Substitutions in a nanobody against bacterial L-fucose mutarotase

The starting design was a 112-residue nanobody, modelled against a largely helical surface of a bacterial L-fucose mutarotase. All structures and outcomes described here are computed predictions that have not been checked by experiment.

Target sequence: MQQYALTLDLKDDPQLIVEYEHYHQQVWPEVLAAIRHVGVLEMKIFRTGNRMFMLMETSDDYDPQRAAEYFQSDAKSQQWEKLMDKFQQRIVGAPADVKWVAMDCCFQLSGQ

Starting binder sequence: EVQLVESGGGLVQAGGSLRLSCVASGITVSESVLAWYRQPPGNERDWVATIHGETIVYADSVKGRFTVSRDNAKNTLYLQMNSLEPEDTATYYCWDALDDIWGQGTLVTVSS

Residues are numbered sequentially along each chain, without an antibody numbering scheme. In the binder's CDR2, T50 hydrogen-bonded to target Y23, T55 lay against Q26 and W28, and V57 and D60 met H22, the latter with a hydrogen bond. Binder H52 rested on target W28 and K76 and hydrogen-bonded to K76 and Q79. From CDR1, V33 also touched target W28, while in CDR3, W95 met target K86 and L98 met Q79 and K82. In the framework, W47 covered target E19, H22 and Y23, and Y37 hydrogen-bonded to K86.

Each round changed the binder, starting from the best design so far. In round 1, Y58L in CDR2 appeared highly detrimental to predicted binding. The tyrosine had only grazed target H22, yet the leucine variant could not be placed reliably on the target. So slight a contact did not explain the loss.

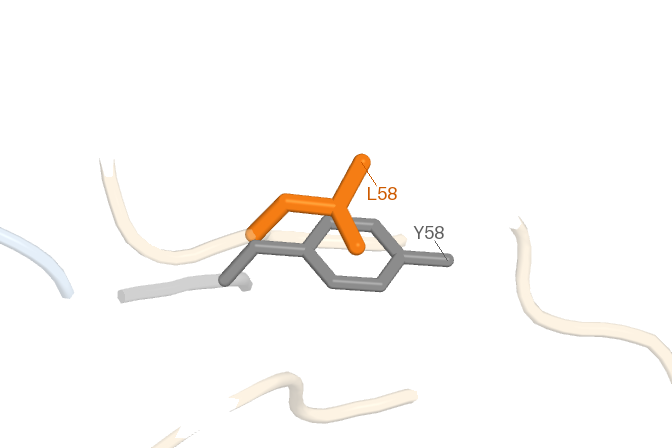
Y58L is shown with the old side chain in gray and the new in orange; target residues, blue in these close-ups, are too distant to appear. In every panel, a dashed line is a polar contact in that particular model; the text goes by what most predictions agree on, which may be fewer bonds.

Round 2 paired V57I with L98G, and predicted binding fell far below that of the best design so far. V57 had touched target H22, while L98 had lain against Q79 and K82, with a backbone hydrogen bond to K82. The variant had no dependable pose. Glycine removes the side chain and may loosen CDR3, but the two effects could not be separated.

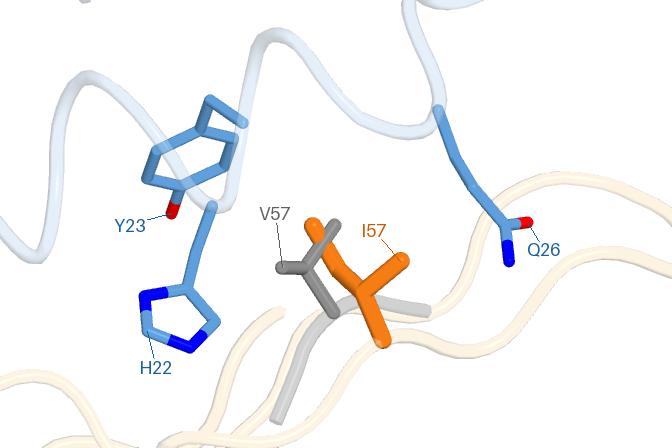
V57I is shown with target H22, Y23 and Q26.

In round 3, T28S in CDR1 was predicted to make a poorer binder. T28 had no lasting contact with the target, and the serine variant's position was uncertain, so the contacts offered no explanation.

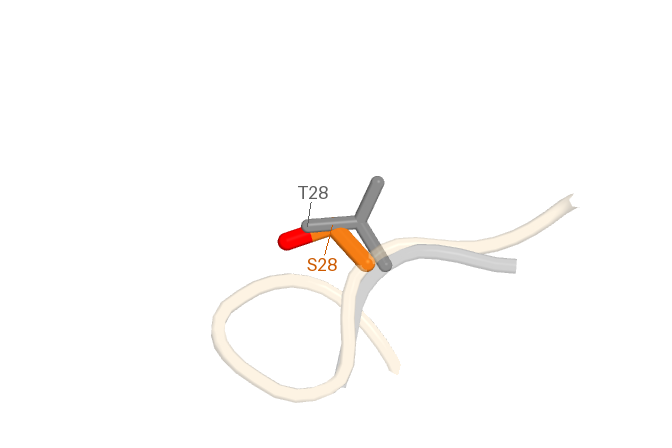
T28S is shown, with no target residue near enough to draw.

In round 4, V57T appeared very harmful to modelled binding. Valine had packed against target H22, and no convincing pose emerged with threonine. The two are similar in size, but threonine has a hydroxyl in place of a methyl, which suggested that this site preferred a nonpolar surface.

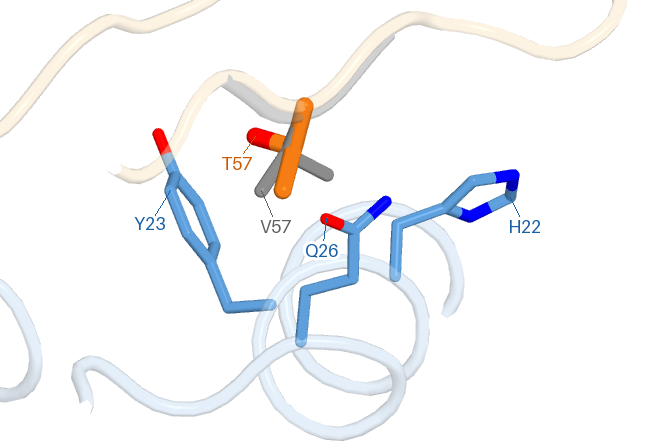
V57T is overlaid on the earlier pose beside target H22, Y23 and Q26.

With E31S in round 5, computed binding dropped sharply. This CDR1 glutamate had only brushed target K76 and Q79, and the variant had no clear placement. Its negative charge may have attracted the lysine even without close contact.

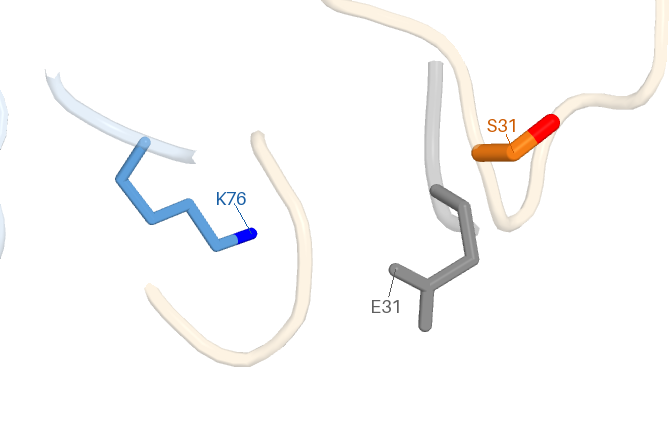
E31S is shown with target K76.

Round 6 combined T55F and V57H, giving what was expected to be a much poorer binder. T55 had rested on target Q26 and W28, and V57 on H22, but the new contacts could not be established. Two rings may have crowded this part of the interface, although neither was tested alone.

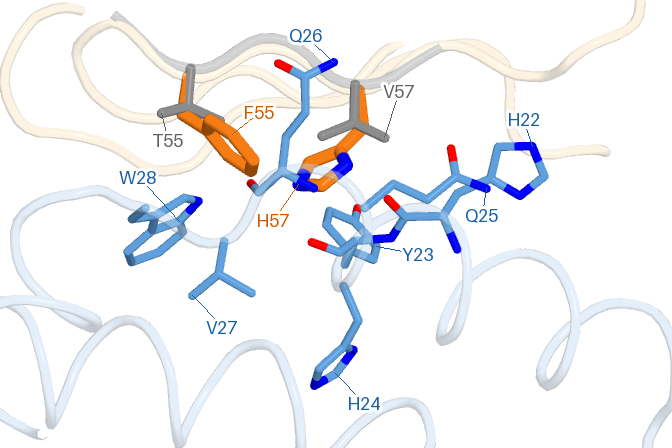
T55F and V57H are overlaid on the earlier pose beside target H22 through W28.

In round 7, H52N appeared detrimental to predicted binding. Histidine had both packed against target W28 and K76 and hydrogen-bonded to K76 and Q79. Asparagine can form hydrogen bonds but is smaller and has no ring, so it perhaps could not do both jobs. No reliable pose was available to confirm this.

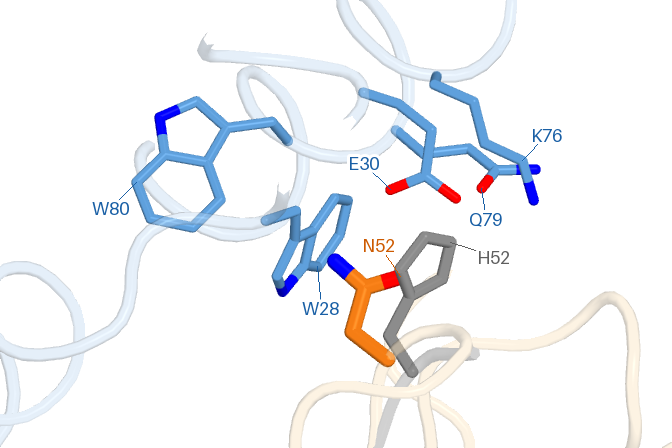
H52N is overlaid on the earlier pose near target W28, K76 and Q79.

Round 8 introduced Y58R and L98H, and modelled binding went steeply down. Y58 had skimmed target H22, and L98 had packed along Q79 and K82. Histidine may suit the carbon portions of those side chains less well than leucine, but the variant's pose was unresolved and either substitution could have been responsible.

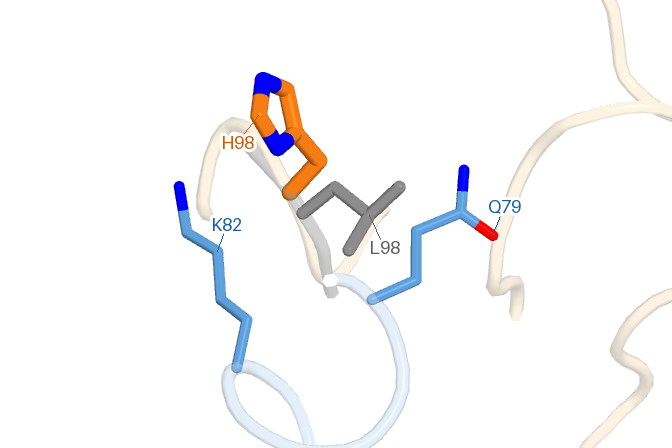
L98H is overlaid on the earlier pose beside target Q79 and K82.

In round 9, T55K was predicted to give a far poorer binder than the best design so far. The compact threonine had sat against target Q26 and W28, whereas the lysine variant found no settled position. Length, flexibility or charge could each have spoiled the fit.

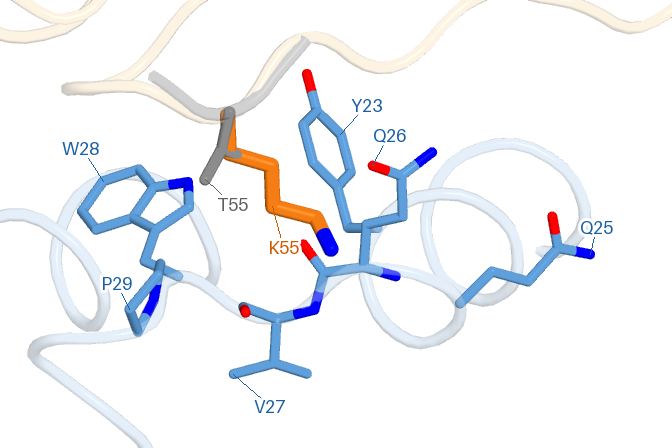
T55K is overlaid on the earlier pose near target Q26, W28 and P29.

In round 10, V33A together with V57I appeared strongly detrimental to computed binding. V33 had touched target W28 and V57 had touched H22, but the variant could not be positioned with confidence. Alanine might have left a gap beside the tryptophan, though the pairing left the cause open.

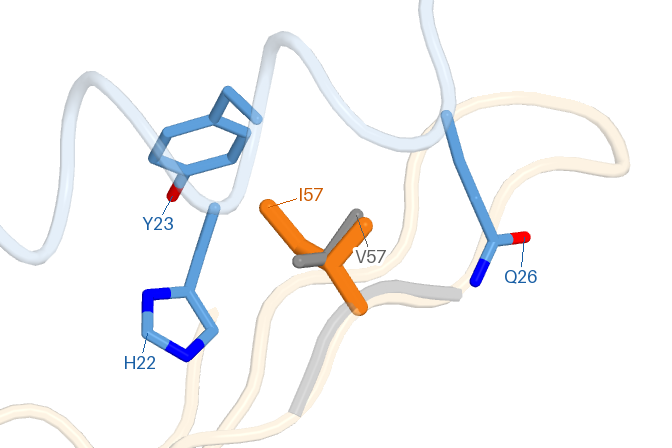
V57I is overlaid on the earlier pose beside target H22, Y23 and Q26.

With T55M in round 11, predicted binding was far lower. No trustworthy arrangement replaced the threonine's contacts with target Q26 and W28. Since methionine is neutral, charge could not explain both this loss and that with lysine. A preference for a short side chain would fit both, as well as the earlier phenylalanine variant.

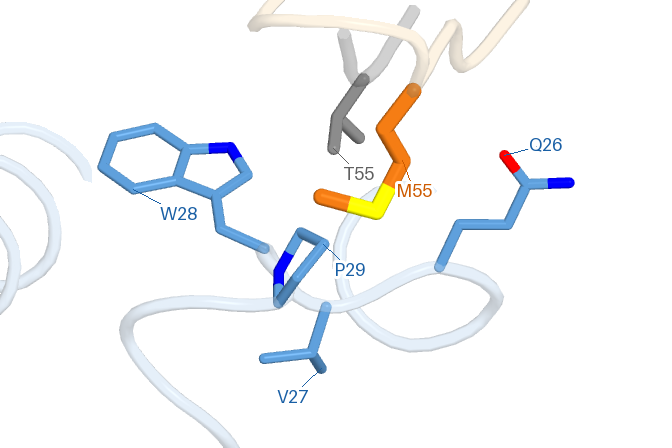
T55M is shown with target Q26, V27, W28 and P29.

Round 12 joined V33R and L98R, and the expected result was a much weaker binder. The original nonpolar residues had met target W28 and the Q79 and K82 pair, respectively. The variant's placement was uncertain, but two bulky positive side chains may have been poorly suited to a surface bearing K76 and K82. Their separate effects were unknown.

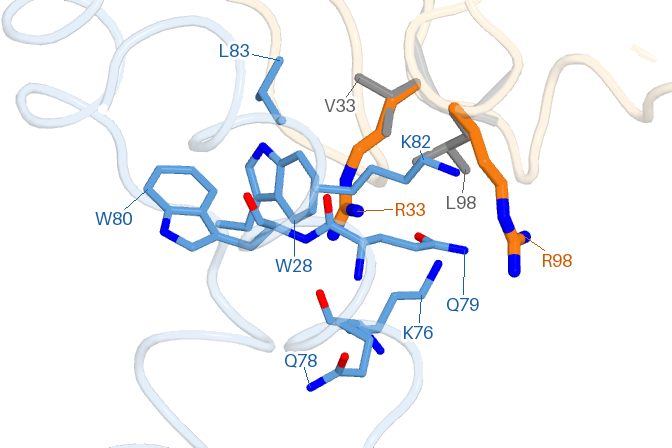
V33R and L98R are overlaid on the earlier pose near target W28, K76, Q79 and K82.

In round 13, Y58S appeared beneficial to predicted binding, and this variant became the best design so far. Serine made only glancing contact with target H22, just as tyrosine had. The contacts therefore did not explain why serine helped where leucine had hurt.

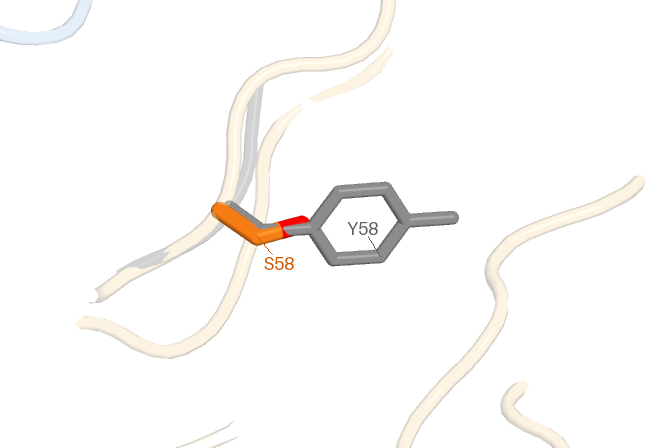
Y58S is shown, with no target residue within drawing range.

Round 14 added V57I to the design carrying Y58S, and modelled binding went up. In that design, valine had touched target H22 and Y23. Isoleucine kept both contacts and reached Q26, suggesting that its extra carbon filled available space while keeping the site nonpolar. Elsewhere, binder E44 came near the like-charged target D13. V57I was carried forward; its earlier poor showings may have reflected the accompanying substitutions or the presence of Y58.

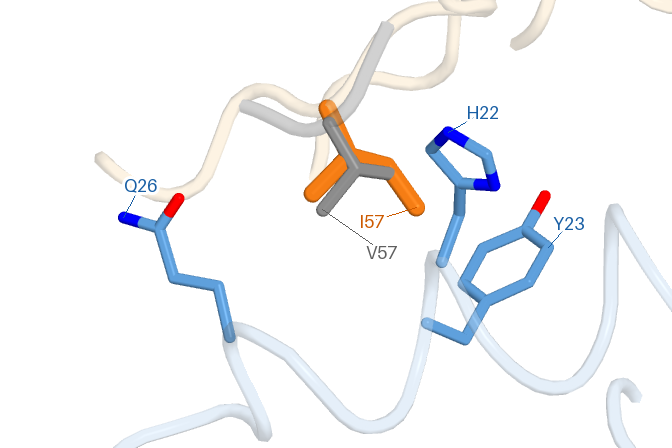
V57I is shown beside target H22, Y23 and Q26.

In round 15, S32A and G53D together were predicted to make a better binder, and both were kept alongside Y58S and V57I. Binder position 32 had no persistent target contact before or after. G53 had none either, but D53 lay near target E30, a potentially repulsive pairing. Meanwhile, the close approach of binder E44 to target D13 disappeared. Trading one like-charge pair for another did not clearly explain the gain, and neither substitution could be credited alone.

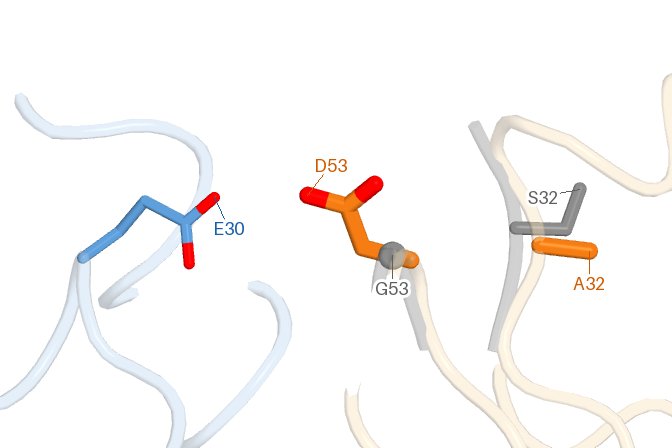
S32A and G53D are shown with target E30.

In round 16, H52M appeared highly detrimental to computed binding and was not kept. Methionine still packed against target W28 and K76 but lacked histidine's hydrogen bond to K76. Binder D53 gained a salt bridge to that lysine, while binder D60 lost its hydrogen bond to target H22. Taken with H52N, this suggested that the position needed both a packing surface and a hydrogen-bonding group.

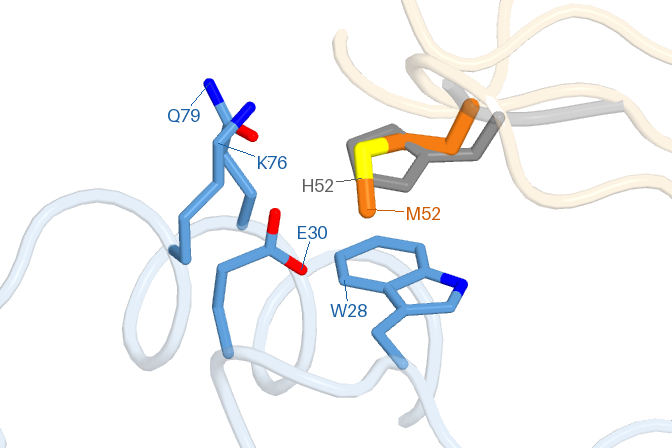
H52M is shown with target W28, E30, K76 and Q79.

The best design overall came from round 15 and carried S32A, G53D, V57I and Y58S. It was predicted to bind far better than the starting design, with moderate confidence in the modelled interface.

Final binder sequence: EVQLVESGGGLVQAGGSLRLSCVASGITVSEAVLAWYRQPPGNERDWVATIHDETIISADSVKGRFTVSRDNAKNTLYLQMNSLEPEDTATYYCWDALDDIWGQGTLVTVSS

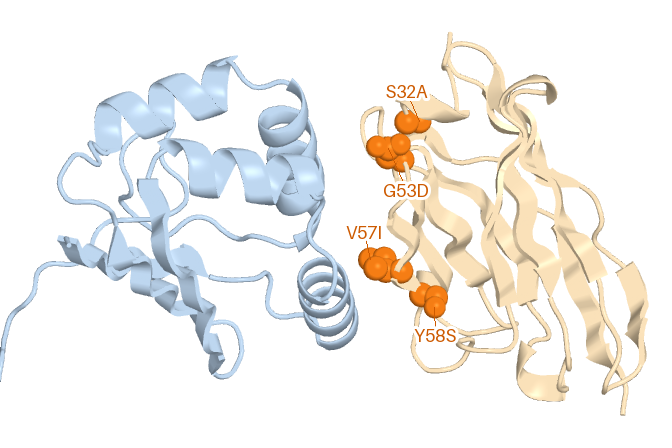
The final complex is shown with the target in pale blue, the binder in pale orange and the substituted side chains as orange spheres.

The predictions favored a binder that covered target H22, Y23, Q26 and W28 with a closely fitted CDR2. That meant nonpolar isoleucine at binder position 57, compact threonine at 55, and histidine at 52 to pack against target W28 and hydrogen-bond to K76. Serine at 58 and the combination of A32 and D53 were also favored, for unclear reasons.

Around this center, binder V33 met target W28 and L83, and binder L98 met Q79 and K82. Nonpolar side chains seemed suitable at both, although neither was changed alone. Binder Y37, T50 and D60 hydrogen-bonded to target E19, Y23 and H22, respectively, while binder W47 covered E19 and H22 and W95 covered L83 and K86; these positions were never varied. The predictions argued against long side chains at binder position 55, polar ones at 57, leucine at 58, serine at 28 or 31, and replacements for H52 that offered only part of its chemistry.